Q: The target is a DUF3846 domain-containing protein from Streptomyces, possibly just one domain of it: MTALRYAVITPDGNLTHHDGPLAWDTLLGPEGRARVHLPGLAVAGWVNDIGLLYPERYPRNITGSCVLATLGANIQPYAGPVVFTGWNPANTARGLLEIQSLPQPVEHLDFAHGAVLKALAGQTPRELSPSWAEQIREIAEHARTAPTPGITIRTVRLP

The starting binder is a nanobody: QVQLVESGGGLVQPGGSLRLSCAASGFSSGFITIRVMGWFRQAPGQGLEAVAAINIGNGKAYYADSVKGRFTISRDNSKNTLYLQMNSLRAEDTAVYYCAASVDIGGRTSGYWGYWGQGTLVTVSS

How does it sit on the target?

A: All structures and outcomes here are computed predictions, unconfirmed by experiment. Numbering is sequential along each chain, not by an antibody scheme. In CDR1, binder R35 forms a salt bridge with target D49. CDR2 lies against target E31, L53 and Y54. CDR3 hydrogen-bonds to target R35 and H37, and its Y112 rests among target V47, D49, L52 and Y78. The framework also reaches target P147 to P149.

Q: What about R to E at position 35 with G to Y at position 107?

A: Binder R35 pairs with target D49, and the backbone of CDR3's G107 bonds to target R35. The variant is a much poorer predicted binder than the start, with no reliable pose. Glutamate probably repels target D49, though either mutation could be responsible.

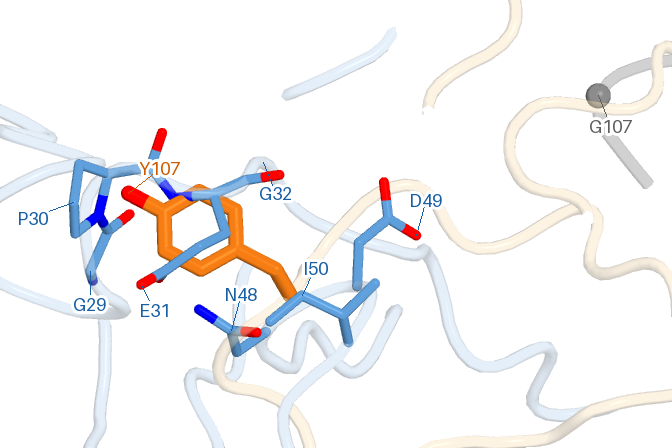
G to Y at position 107, overlaid on the starting pose, with the old side chain gray, the new one orange and target residues including E31 and D49 blue. In every panel, a dashed line is a polar contact in that particular model; only those that persist from model to model count as bonds in the text.

Q: And S to M at position 102?

A: S102, in CDR3, has no stable target contact. Methionine makes this a far poorer predicted binder. No dependable pose emerges, and the contacts do not explain why.

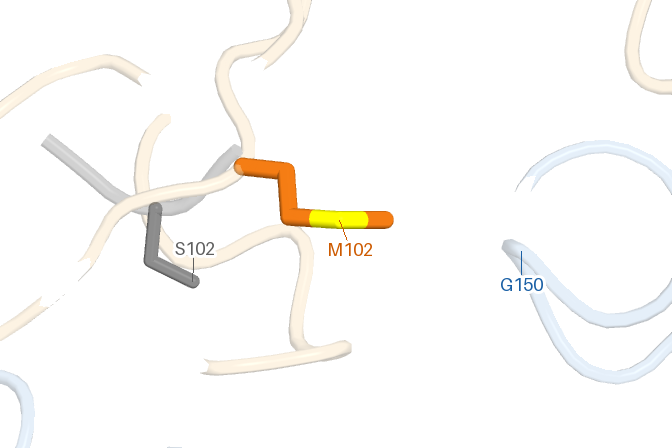
S to M at position 102, with target G150.

Q: How does R to F at position 35 fare with G to V at position 114?

A: Binder R35 holds the salt bridge, while CDR3's G114 touches nothing consistently. The result is a much poorer predicted binder, uncertainly placed. Losing the charge pair is a plausible cause, but valine may also strain the loop.

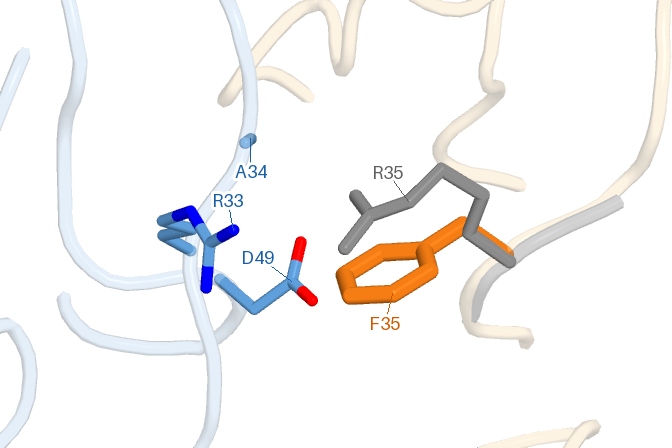
R to F at position 35, overlaid on the starting pose with target R33, A34 and D49.

Q: What does Y to V at position 112 do?

A: Besides its packing, Y112 hydrogen-bonds to the backbone of target N48. With valine, the design is a poorer predicted binder and lacks a clear pose. Valine presumably cannot replace the ring's reach or its hydroxyl.

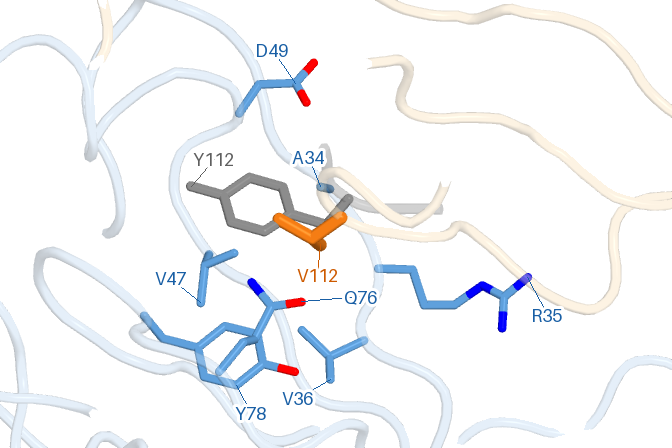
Y to V at position 112, with target V47, D49 and Y78.

Q: What about N to Y at position 55 with S to M at position 102?

A: N55, in CDR2, only grazes target E31 and D49, and S102 has no regular partner. This is a better predicted binder and becomes the current lead, carrying both mutations forward. Y55 hydrogen-bonds to target D49 and the E31 backbone and lies against D49, which M102 just brushes. Elsewhere, binder L48 gains a backbone bond to target R60, while G107 loses its bond. Since methionine alone hurts, the tyrosine likely drives the gain by reaching farther than asparagine.

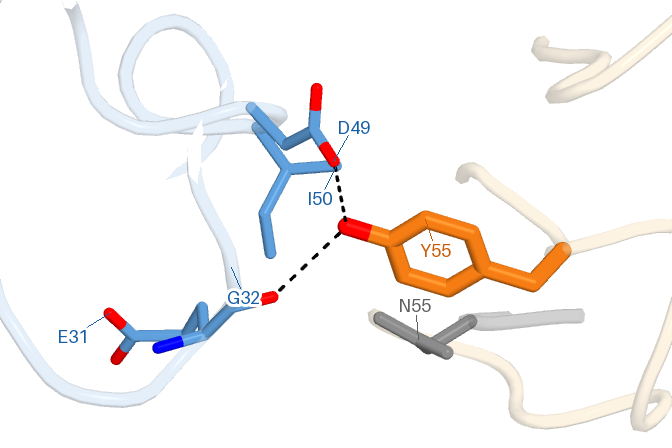
N to Y at position 55, with target E31, G32, D49 and I50.

Q: From there, R to G at position 108 with Y to F at position 115?

A: Both are in CDR3, where R108 sits near the like-charged target R35 and Y115 has no persistent contact. Against the current lead, this is a far poorer predicted binder, without a trustworthy pose. Glycine may loosen the loop, although the two effects cannot be separated.

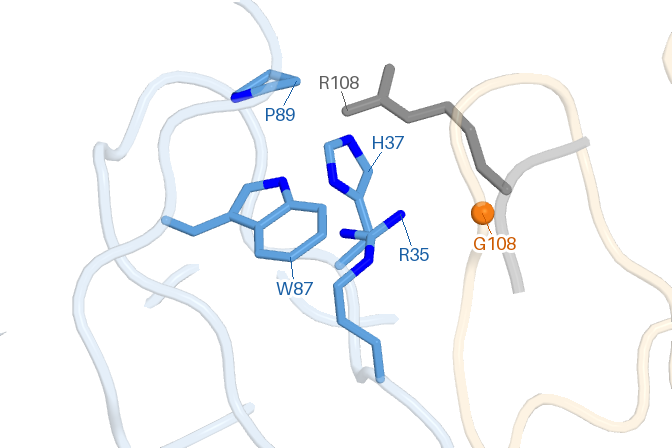
R to G at position 108, overlaid on the lead's pose with target R35 and H37.

Q: And G to L at position 111 with Y to I at position 112?

A: G111's backbone bonds to target R35 and Q76, and Y112 now rests against target N74 and Q76. The pair gives a much poorer predicted binder with no settled placement. Leucine may crowd a close backbone approach, while isoleucine gives up the aromatic surface.

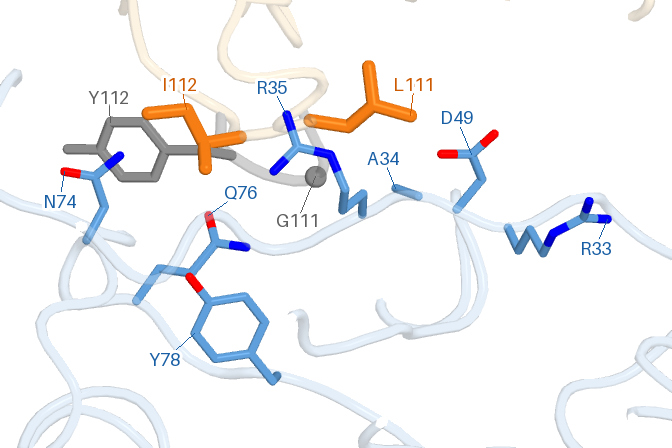
G to L at position 111 and Y to I at position 112, overlaid on the lead's pose with target R35, N74 and Q76.

Q: What happens with Y to N at position 62 and T to E at position 109?

A: CDR2's Y62 lies against target E31, I50 and Y54, and CDR3's T109 skims target A34 and R35. This variant is a far poorer predicted binder. Its pose is unresolved, perhaps because asparagine cannot cover the same surface, though glutamate may contribute.

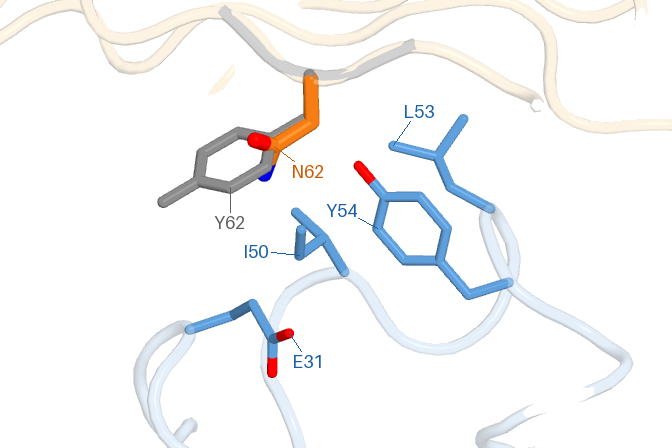
Y to N at position 62, overlaid on the lead's pose with target E31, I50 and Y54.

Q: How about R to D at position 108 with T to P at position 109?

A: R108 is close to target R35, which T109 touches lightly. A much poorer predicted binder results, with no reliable pose. Aspartate removes the like-charge pairing, but it or the rigid proline may distort the loop.

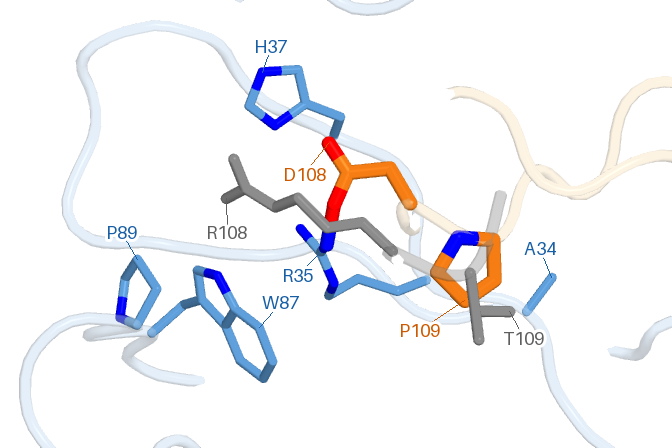
R to D at position 108 and T to P at position 109, with target A34, R35 and H37.

Q: And Y to H at position 55 with T to L at position 109?

A: Y55 bonds to target E31 and D49, whereas T109 makes only glancing contact. The variant is a far poorer predicted binder and cannot be placed with confidence. Histidine may be too short to make both bonds.

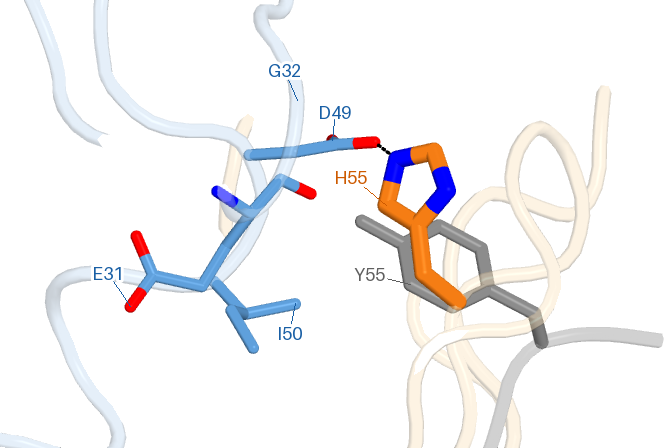
Y to H at position 55, with target E31 and D49.

Q: What if Y to H at position 55 comes with G to D at position 114?

A: Y55 has those same bonds, and G114 has no lasting contact. Again this is a much poorer predicted binder without a clear pose. The shared histidine is suspect, though neither variant isolates it.

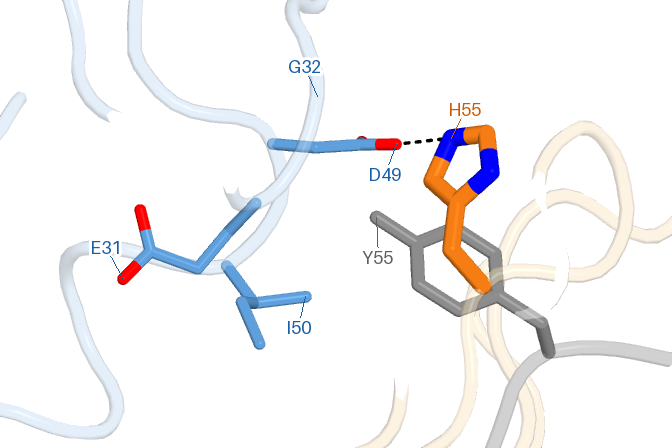
Y to H at position 55, with target E31, G32, D49 and I50.

Q: What about Y to D at position 112?

A: The ring lies against target N74 and Q76. Aspartate yields a far poorer predicted binder, its placement uncertain. As with valine, losing the broad aromatic surface is the likely cost.

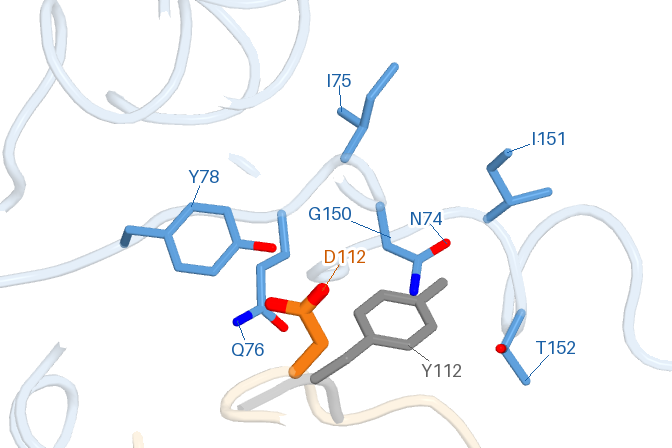
Y to D at position 112, overlaid on the lead's pose with target N74, Q76 and Y78.

Q: And V to I at position 36?

A: In the current lead, CDR1's V36 has no consistent target contact. The isoleucine variant is a better predicted binder and takes over as the current lead. I36 presses against target D49, G107 regains its bond to target R35, and R108 no longer crowds that residue's charge. The extra carbon probably fills a small gap.

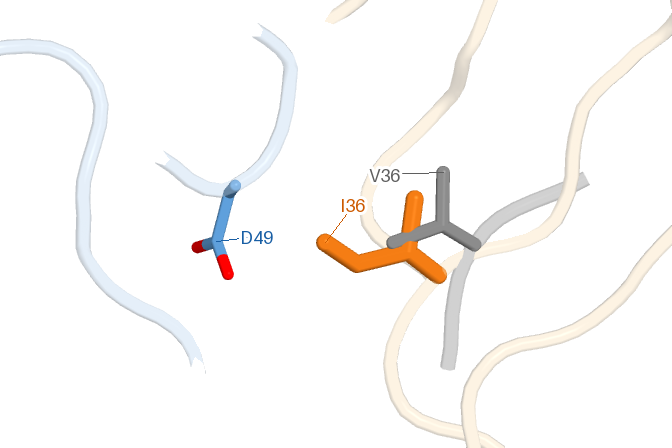
V to I at position 36, with target D49.

Q: How does M to R at position 102 fare with S to G at position 110?

A: M102 now rests on target D49, and CDR3's S110 bonds to the backbone of target R35. This is a much poorer predicted binder. R102 gains a salt bridge and a hydrogen bond with target D49, but G110 hardly reaches target R35, and binder I36, Q42 and L48 lose contacts. Those losses seem to outweigh the new charge pair, with neither mutation singled out.

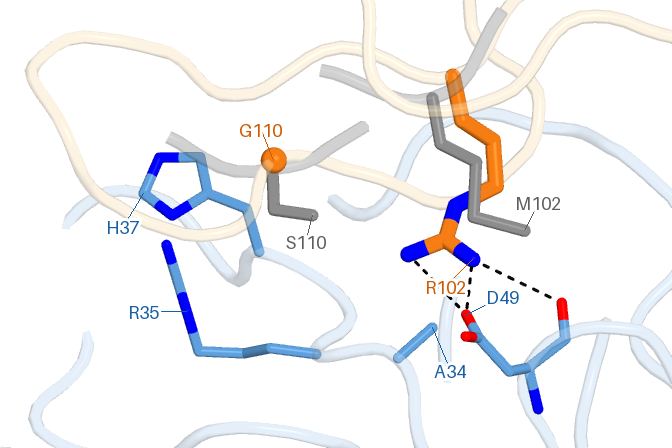
M to R at position 102 and S to G at position 110, with target R35 and D49.

Q: What does I to F at position 36 do?

A: I36 sits against target D49. Phenylalanine makes a far poorer predicted binder. It touches target D49 and I50, but the pose shifts, and framework contacts with target A146, T148 and P149 are lost. The ring is probably too bulky.

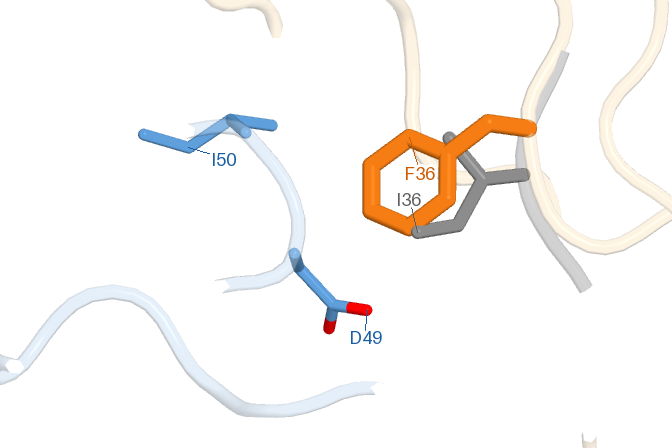
I to F at position 36, with target D49 and I50.

Q: And Y to N at position 55 with R to D at position 108?

A: Y55 bonds to target E31 and D49, and R108's backbone to target H37. The outcome is a much poorer predicted binder. D108 forms a salt bridge with target R35 and bonds to H37, yet N55 holds no stable contact and the framework loses some of its own. Removing the tyrosine is the likelier cause, though it is not isolated here.

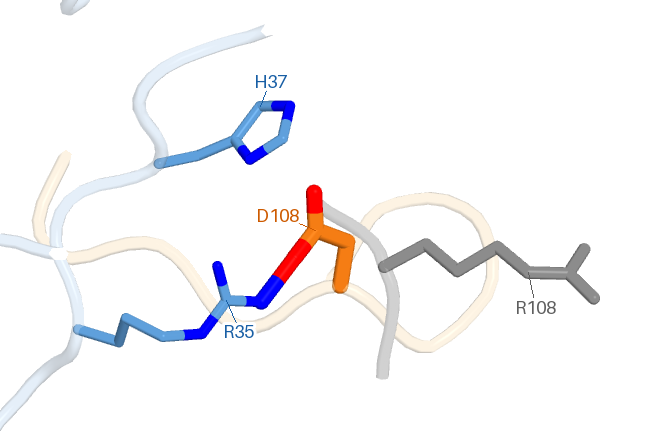
R to D at position 108, with target R35 and H37.

Q: Which design ranks highest overall?

A: It carries V to I at position 36, N to Y at position 55 and S to M at position 102. It is a far better predicted binder than the start, with a confidently modelled interface: QVQLVESGGGLVQPGGSLRLSCAASGFSSGFITIRIMGWFRQAPGQGLEAVAAIYIGNGKAYYADSVKGRFTISRDNSKNTLYLQMNSLRAEDTAVYYCAAMVDIGGRTSGYWGYWGQGTLVTVSS

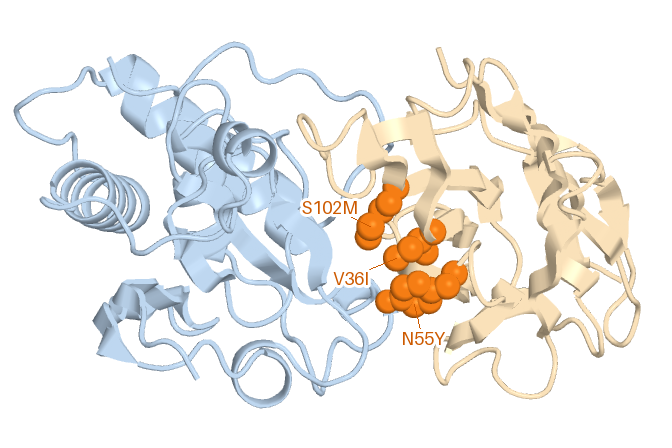
The whole final complex, with the target pale blue, the binder pale orange and side chains that differ from the start as orange spheres.

Q: What does this target want from a binder?

A: The predictions favor surrounding target D49 with binder R35 for charge, Y55 for hydrogen bonds, and I36 for packing that is fuller than valine's but less bulky than phenylalanine's. M102 joins them, though it hurts when introduced alone. They also favor aromatic Y112 against target V47, L52 and Y78. With less certainty, since the evidence comes from paired mutations, they favor keeping binder Y62 and the stretch from G107 to G111, which hydrogen-bonds largely through backbone atoms.

They disfavor small or acidic replacements at binder position 112, and variants that give up binder R35 or Y55. A new salt bridge is not enough when existing contacts, including the framework's hold on target A146 to P149, are lost along with it.